# Mutational analysis of an antibody Fv modelled against a Clostridiales carrier domain

The surface covered by the binder runs from a largely hydrophobic helix bearing exposed glutamates, through a loop rich in phenylalanine, to a short helical stretch containing aspartates. It belongs to a carrier domain-containing protein from a Clostridiales bacterium, and the binder was an antibody Fv. All structures were models, and every statement about binding is a prediction drawn from them, not a measurement.

Target sequence: MTRRELMERICEITREATGAALSETESLKESGLDSLALVTVIAGIEERFGFFFRDDDLDPERLTTLEALAEITEKYI

Starting design: VH: QVQLQQSGPELVKPGASVKISCKASGYNFTDHSMSWVKQRPGEGPEWIGRIFPPFDHTSSTGKFKDKATLTADKSSNTAYIHLSSLTSEDSAVYFCAREESGISLDYWGQGTTLTVSS VL: DIQMTQSPASLSASVGEAVTITCRLSENVEDYLAWYQQKQGKSPQLLVYRASNLFEGVPSRFSGSGSGTQFSLKINSLQPEDFGTYYCQHSGRGPPTFGGGTKLEIK

This is the structural model for those sequences.
Amino acid sequence: MTRRELMERICEITREATGAALSETESLKESGLDSLALVTVIAGIEERFGFFFRDDDLDPERLTTLEALAEITEKYI
Amino acid sequence: QVQLQQSGPELVKPGASVKISCKASGYNFTDHSMSWVKQRPGEGPEWIGRIFPPFDHTSSTGKFKDKATLTADKSSNTAYIHLSSLTSEDSAVYFCAREESGISLDYWGQGTTLTVSS
Amino acid sequence: DIQMTQSPASLSASVGEAVTITCRLSENVEDYLAWYQQKQGKSPQLLVYRASNLFEGVPSRFSGSGSGTQFSLKINSLQPEDFGTYYCQHSGRGPPTFGGGTKLEIK
């Protein structure tokens, strides 16, 4: 799976779980993801790809963009 | 000194629910996930799930998704597992355990024995 | 699901001997493998994390090695207090799971 394909999947998961449309150029916060919605997206990614994020990767200050979320997800797939 | 103190043993009837507590001390509660582990007599440990208190993010196996609900109270440094619709198969010792680096369980509670008996 | 085979299932050895317990996995978990000791009636205790790092307070006669799909726990100069059950546990992809255990008995 390419980085681009993964980012598209994360967008799909986000829309299904929260209704939000993520942007490749804006932060997740600017795309309308609050803290509760981010937790929902993280859980959706775990369910979709069959893994659990480790604590070291679950830092709200690092999980700020669609690309950051994809980059961290790639460590597990 | 890291300590995890669990609530006392529980004896309950089938169909009931129970809430087991795990009070943490000696570290910053929000720096680590808390895992819950089930162990039936004569069997190895079985991981149930974890909660990461800063996010309240939970992860659990499919086997336990409808059985166990994990919560945390940051003001009291206490993690909880709520077990519902109990059957005799839920009779076990339940441990809380702190995650280090999200990969190992470095400190464990003393265990809480749950007996489901008609 | 990642399959784990812990061997041997039981082991009998004399004080002063060296013993090795192995854990083999169906998938690469890098170094995300831990070892625990459990005494009868007590909670498990962490011995080794990230395959080879000795946990604080664990005697230096314990050591872990391996990566990927095969890991070992070695106990040099076995002591009477080392009897009990040993478990490996991975935290690679998917849910963490424990191995089947190795019961260590002293001859």

Residues are numbered sequentially along each chain, not by an antibody convention, and binder residues are marked VH or VL. Each variant was built on, and compared with, the best design so far, termed the incumbent.

At the outset, VH R50 formed salt bridges with target E46 and D55 and a hydrogen bond to the target F53 backbone. VH S33 hydrogen-bonded to target D55, while VH H57 and VH S59 did so to target E46. VH F55 lay on a hydrophobic patch around target V39, and VL Y32 rested against target R54.

## 1. VH R50V + VL Y32D

With VH R50V + VL Y32D, the modelled interaction became much weaker, and no reliable complex emerged. Valine could not replace the arginine's salt bridges to target E46 and D55, and aspartate lacked the ring that had lain against target R54. This variant alone could not apportion the loss, and the starting design remained the incumbent.

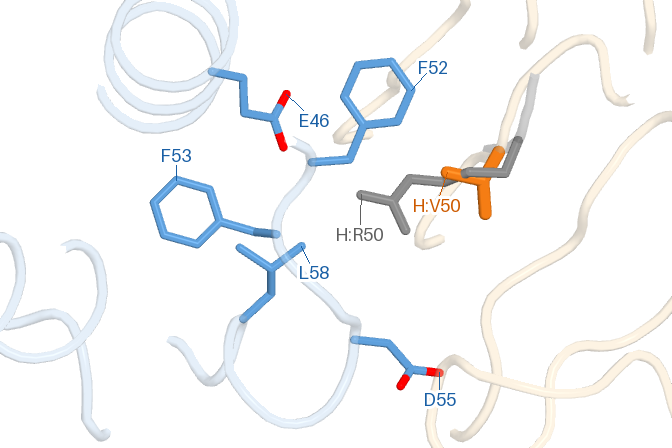
VH R50V is shown with target E46, F52, F53, D55 and L58, with the old side chain in gray, the new one in orange and target residues in blue. Dashes in these pictures mark polar contacts in a single prediction; the text counts only contacts that most of the models share.

## 2. VH F55W + VH G102A

VH F55W + VH G102A was predicted to be neutral. In CDR-H2, tryptophan kept the phenylalanine's contacts with target V39, L58 and P60, but exchanged L38 and I42 for D59 and L63. In CDR-H3, alanine only grazed target R54, much as glycine had. The larger ring seemed to shift the hydrophobic contact without improving it, and neither mutation was kept.

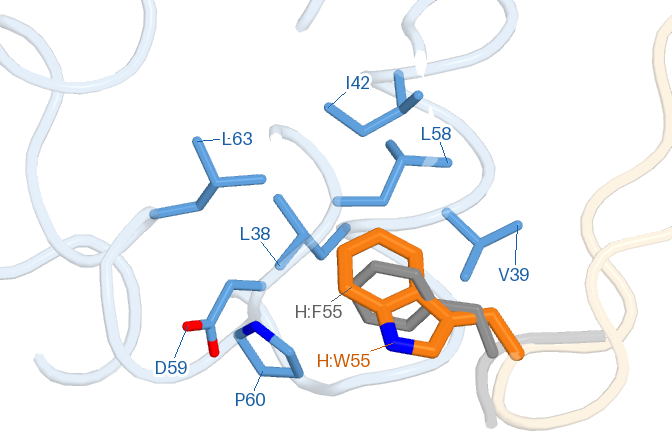
VH F55W is shown with target L38, V39, I42, L58, D59, P60 and L63.

## 3. VL G92E + VL P96W

The CDR-L3 pair VL G92E + VL P96W strengthened the modelled interaction. Where glycine had only brushed target R54, the backbone of VL E92 now hydrogen-bonded to it. VL W96 made no persistent target contact in this model, whereas proline had lightly touched target F52. VL R93 lost its hold on target Y76, and VL P95 its packing against target F52.

The loop may have settled into a more favorable arrangement, but neither mutation could be credited alone. Both entered the new incumbent.

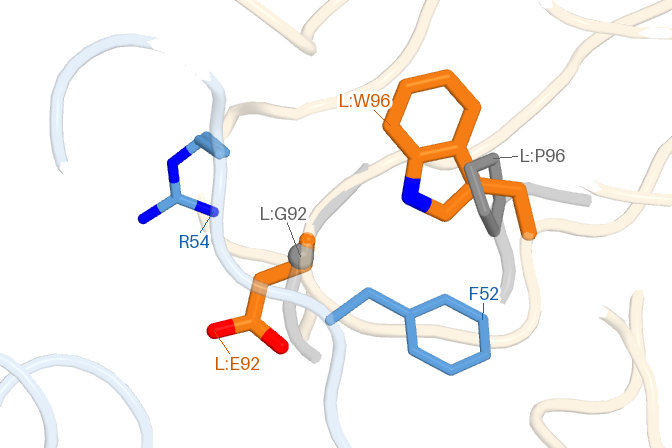
VL G92E + VL P96W is shown with target F52 and R54.

## 4. VH H57Y

VH H57Y was predicted to be deleterious. This CDR-H2 histidine had packed against target I42 and A43 while hydrogen-bonding to E46. Tyrosine preserved these interactions and extended the packing to target V39, E46 and L58, so the contacts did not explain the decline. Histidine may simply have fitted the helix face better, and it was retained.

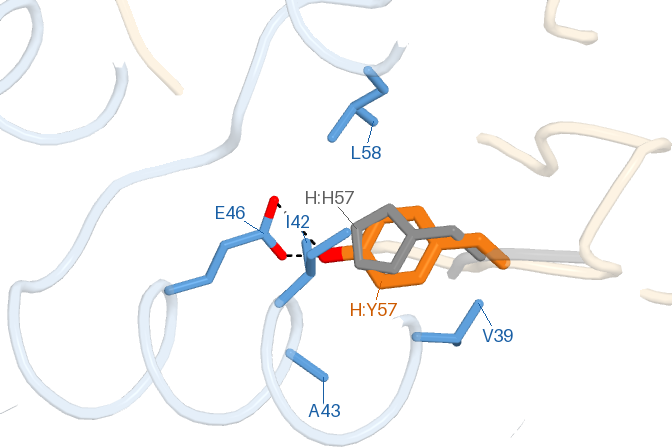
VH H57Y is shown with target V39, I42, A43, E46 and L58.

## 5. VL P95S

The modelled interaction weakened with VL P95S. Proline and serine alike only skimmed target F52, and the larger changes lay elsewhere. VL R93 gained a main-chain hydrogen bond with target F52, but VH R50 lost its salt bridges and VL E92 its bond to target R54. Proline restricts the backbone, so it probably held CDR-L3 in a shape that supported the wider interface. The mutation was discarded.

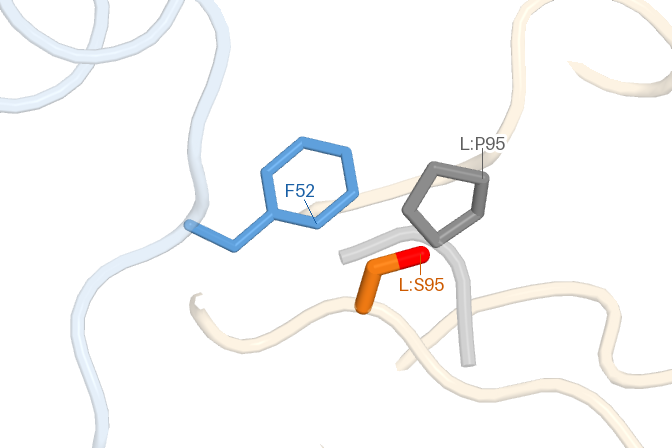
VL P95S is shown with target F52, with the old binder superimposed on the new pose.

## 6. VH F55D

VH F55D was predicted to be strongly deleterious and yielded no dependable pose. In the incumbent, phenylalanine covered target V39, L58, P60 and L63. Aspartate would have to shed water against this nonpolar patch with no compensating charge, a likely reason for the result. The incumbent stood.

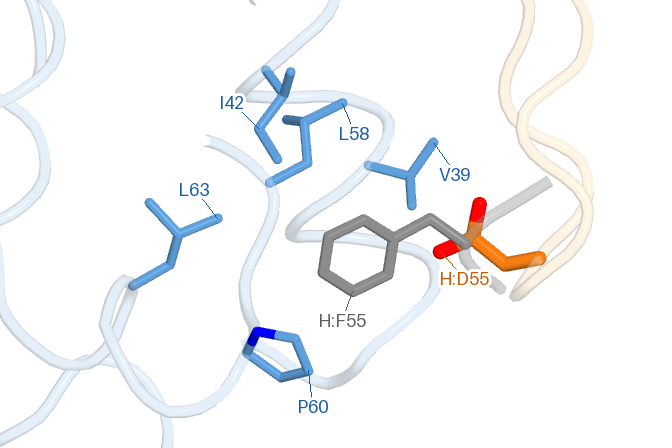
VH F55D, overlaid on the earlier design's pose, is shown with target V39, I42, L58, P60 and L63.

## 7. VL S91P

Introducing VL S91P made the modelled interaction weaker. Serine had been at the edge of target R54, and proline made no lasting contact. VL E92 gained a salt bridge to that arginine but lost its backbone hydrogen bond, and VL Y32 no longer packed against it. Proline may have distorted this part of CDR-L3, and it was not carried forward.

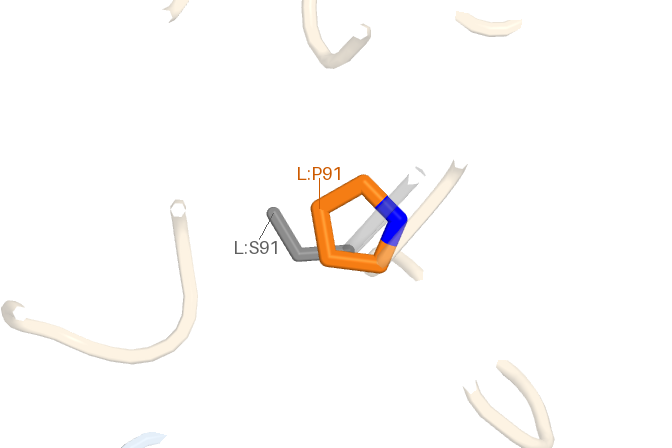
VL S91P is shown, with no target residue near enough to be drawn.

## 8. VH S104G

VH S104G was predicted to be beneficial. Neither residue at this CDR-H3 position made sustained contact with the target. Nearby VH S101, however, now packed against target D56 and hydrogen-bonded to its side chain and backbone. Glycine permits backbone angles unfavorable to other residues and plausibly let the loop bring that serine into place. This variant became the incumbent.

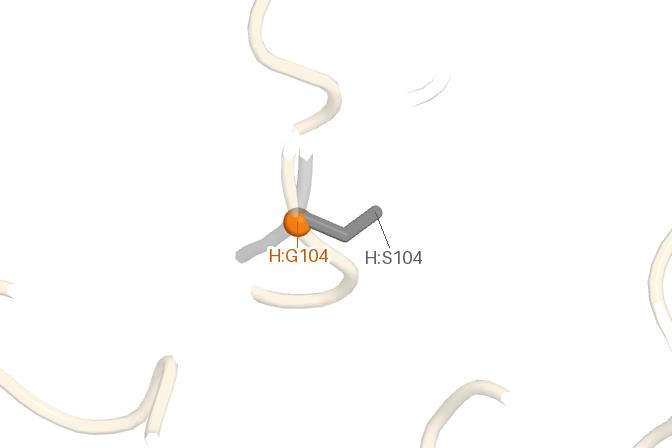
VH S104G is shown, with no target residue within drawing range.

## 9. VH H57V

After VH H57V, the modelled interaction was far weaker, with no credible placement of the binder. Valine is short and branched, and it could not supply the histidine's hydrogen bond to target E46. Tyrosine had kept that bond and fared less badly, suggesting that the site favored a polar ring of about histidine's size. The incumbent was unchanged.

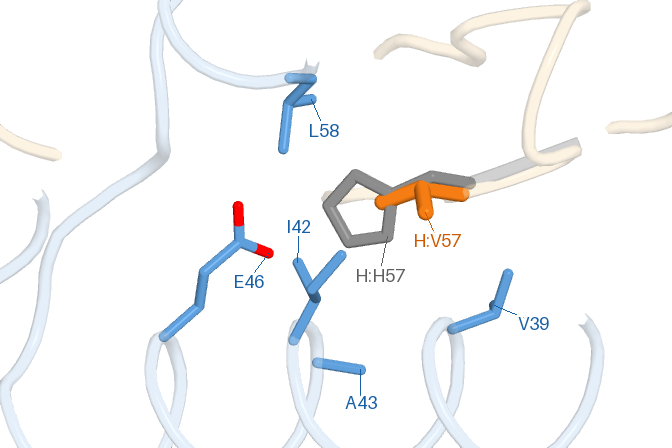
VH H57V is shown with target V39, I42, A43, E46 and L58.

## 10. VH S101A

VH S101A was predicted to be highly deleterious. Serine had packed against target D55 and D56 and hydrogen-bonded to the side chain and backbone of D56. Alanine kept only the packing against D56. Since the mutation removed just a hydroxyl, the result pointed to that group as an important partner for the acidic stretch. Serine stayed.

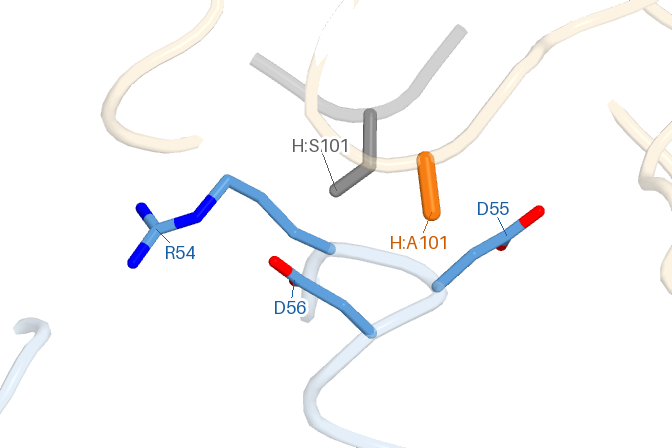
VH S101A is shown with target R54, D55 and D56.

## 11. VH F55I

With VH F55I, the modelled interaction grew stronger. Phenylalanine had reached target V39, I42, L58, P60 and L63, whereas isoleucine touched only V39, and VH H57 gained packing against target E46. The smaller side chain may have let CDR-H2 seat more comfortably on the helix. Taken with the tryptophan and aspartate variants, this suggested that the position needed hydrophobicity but not bulk. The mutation joined the incumbent.

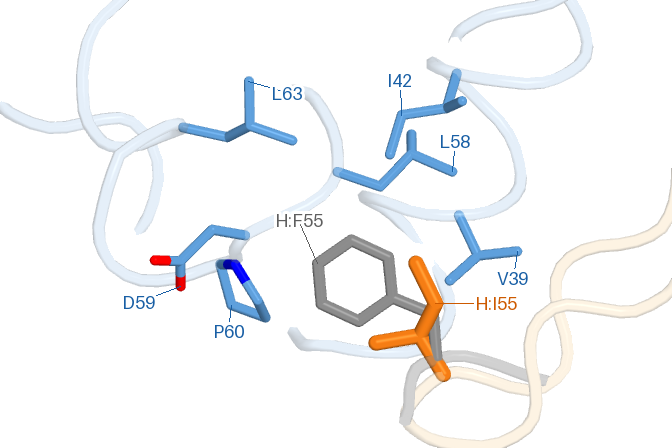
VH F55I is shown with target V39, I42, L58, D59, P60 and L63.

## 12. VH P53I + VH P54Y

VH P53I + VH P54Y left the modelled interaction essentially unchanged. Neither CDR-H2 proline had engaged the target consistently, nor did the new isoleucine, although tyrosine reached target P60. VH I55 added packing against target L58, and VL E92 formed a salt bridge with target R54. These additions brought no net predicted gain, and the pair was set aside.

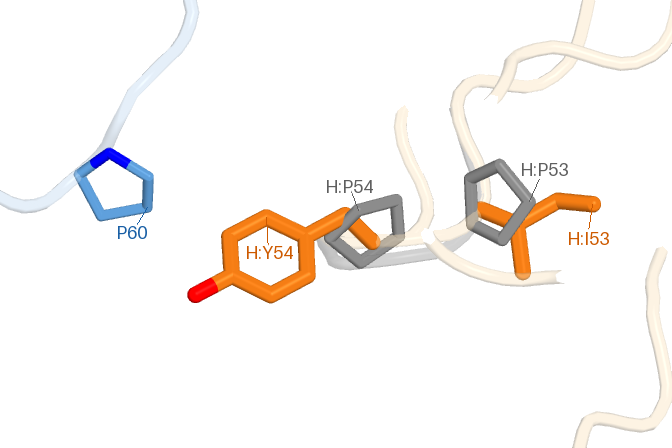
VH P53I + VH P54Y is shown with target P60.

## 13. VL G94L

The prediction for VL G94L was severely deleterious, and no trustworthy complex was obtained. This CDR-L3 glycine had formed a backbone-to-backbone hydrogen bond with target F52. Such close approach leaves little room, so leucine probably either clashed or disfavored the required loop conformation. Glycine was retained.

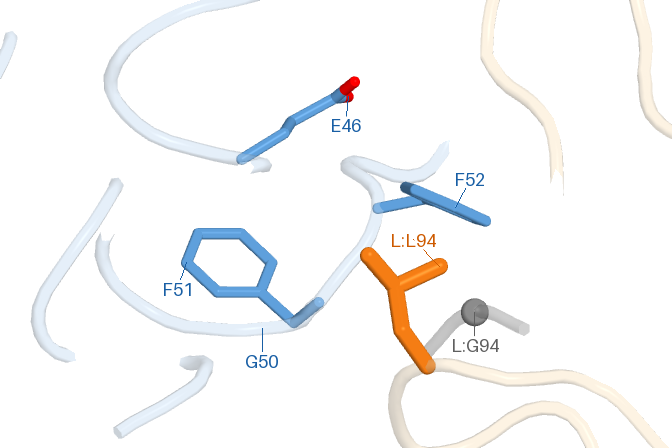
VL G94L, superimposed on the earlier design's pose, is shown with target E46, G50, F51 and F52.

## 14. VL Y32K

VL Y32K was neutral in the prediction. Like tyrosine, lysine at this CDR-L1 position packed against target R54, although it brought like charges together. That arginine gained a salt bridge with VL E92 and a hydrogen bond from the VL S91 backbone, and VH I55 reached target L58. VH S101 meanwhile lost its packing against target D55 and its bonds to the D55 and D56 backbone. Gains and losses apparently balanced, and tyrosine was kept.

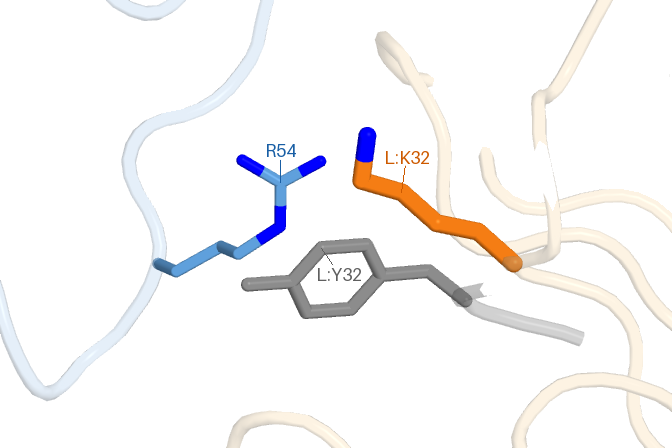
VL Y32K is shown with target R54.

## 15. VL E92Y + VL W96M

VL E92Y + VL W96M gave a weaker modelled interaction. By this stage, VL W96 packed against target F52, F53 and R54, while the VL E92 backbone still bonded to R54. Neither replacement maintained contact. VL R93 gained a main-chain bond with target F52, but VH R50 lost its salt bridges and VH S101 its bond to the target D55 backbone.

As with VL P95S, a change in CDR-L3 appeared to unsettle the VH contacts. The two mutations could not be separated, and both were rejected.

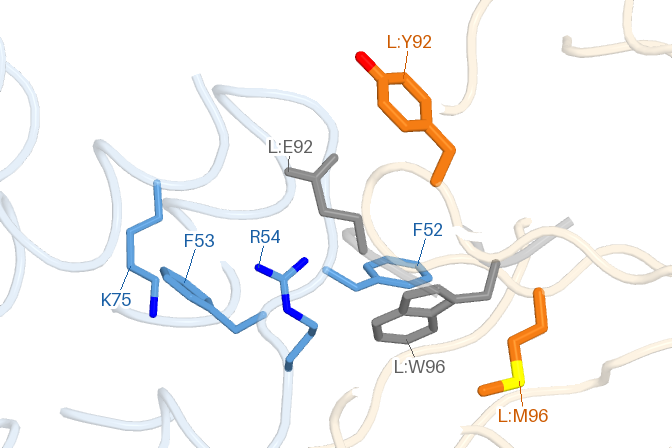
VL E92Y + VL W96M is shown with target F52, F53, R54 and K75.

## 16. VH D31E + VH S33F

In CDR-H1, VH D31E + VH S33F weakened the modelled interaction drastically, leaving no convincing pose. VH D31 had been marginal to target D55, whereas VH S33 hydrogen-bonded to it through both backbone and side chain. Replacing that hydroxyl with a bulky ring was the likelier cause, though it was not tested alone. Neither mutation was adopted.

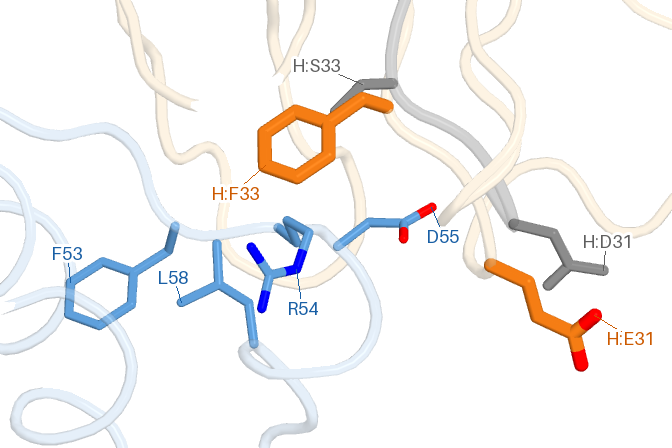
VH D31E + VH S33F is shown with target F53, R54, D55 and L58.

## 17. VH P53I

On its own, VH P53I was predicted to be neutral. Neither proline nor isoleucine held a target contact. VL E92 gained a salt bridge to target R54, while VH S101 lost its packing and backbone bond with target D55. Together with variant 12, this suggested a tolerant position, and the incumbent was retained.

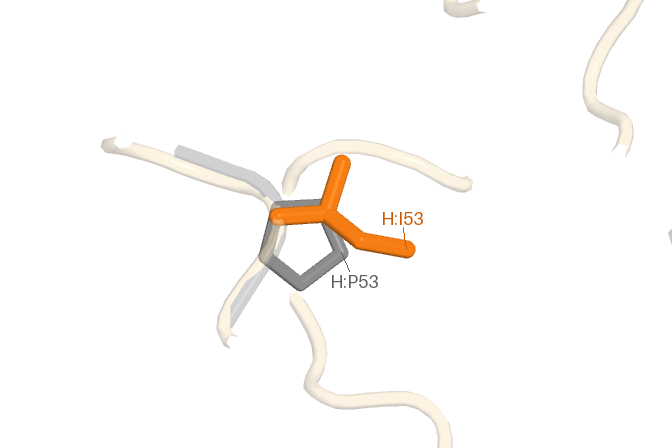
VH P53I is shown, with no target residue close enough to appear.

## 18. VH R50S

VH R50S made the modelled interaction much weaker, and the binder could not be placed reliably. Serine lacked the reach and charge with which this CDR-H2 arginine joined target E46, D55 and the F53 backbone. Losing the arginine was thus sufficient to disrupt the model, and it could also account for variant 1. The mutation was not kept.

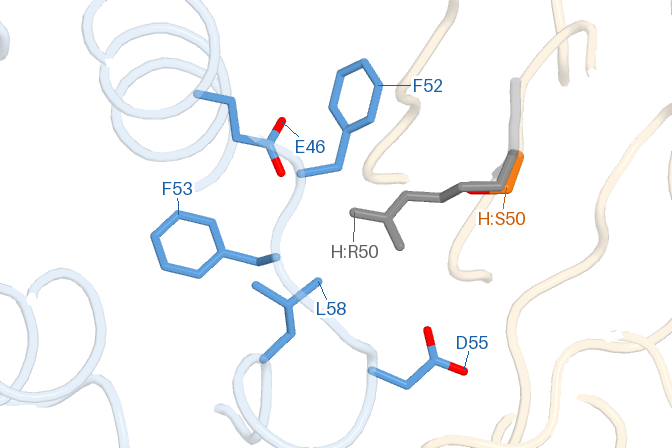
VH R50S is shown with target E46, F52, F53, D55 and L58.

## The final design and the preferences of the target

The best design was variant 11, which carried VH F55I + VH S104G + VL G92E + VL P96W. Its modelled interaction was much stronger than that of the starting design, and its interface was predicted with confidence.

Final design: VH: QVQLQQSGPELVKPGASVKISCKASGYNFTDHSMSWVKQRPGEGPEWIGRIFPPIDHTSSTGKFKDKATLTADKSSNTAYIHLSSLTSEDSAVYFCAREESGIGLDYWGQGTTLTVSS VL: DIQMTQSPASLSASVGEAVTITCRLSENVEDYLAWYQQKQGKSPQLLVYRASNLFEGVPSRFSGSGSGTQFSLKINSLQPEDFGTYYCQHSERGPWTFGGGTKLEIK

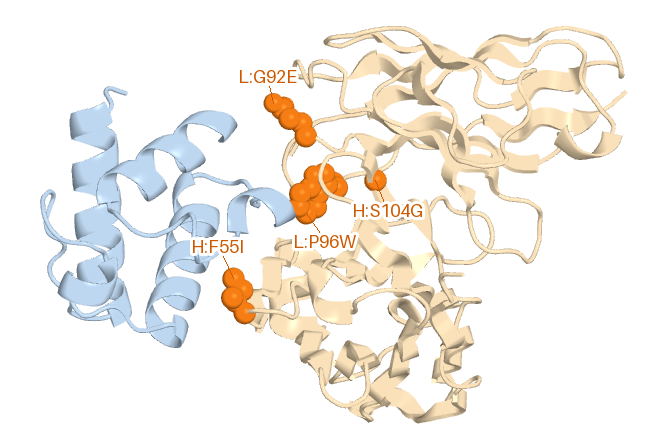
The whole final complex is shown with the target in pale blue, the binder in pale orange and the side chains that differ from the start as orange spheres.

Above all, the predictions favored satisfying the target's acidic residues. This meant a long cationic side chain at VH 50 to span target E46 and D55, histidine at VH 57 beside target E46, and a small hydroxyl at VH 101 for target D56, apparently positioned by glycine at VH 104. Serines at VH 33 and VH 59 completed the network. Against target V39, a compact hydrophobic residue at VH 55 was preferred to an aromatic one.

Along the target loop from F52 to R54, the models favored a CDR-L3 with glycine at VL 94, proline at VL 95, and the pairing of VL E92 with VL W96. VH W47 also packed against target F52 throughout the final arrangement, although it was never varied.

The predictions argued against shortening VH R50, removing the hydroxyls facing target D55 and D56, placing an acid on the hydrophobic patch, or adding bulk at VL 94. Removing proline at VL 95 or introducing it at VL 91 was also disfavored. Extra contacts were a poor guide by themselves, since neither broader aromatic packing nor a salt bridge from VL E92 to target R54 came with a stronger modelled interaction.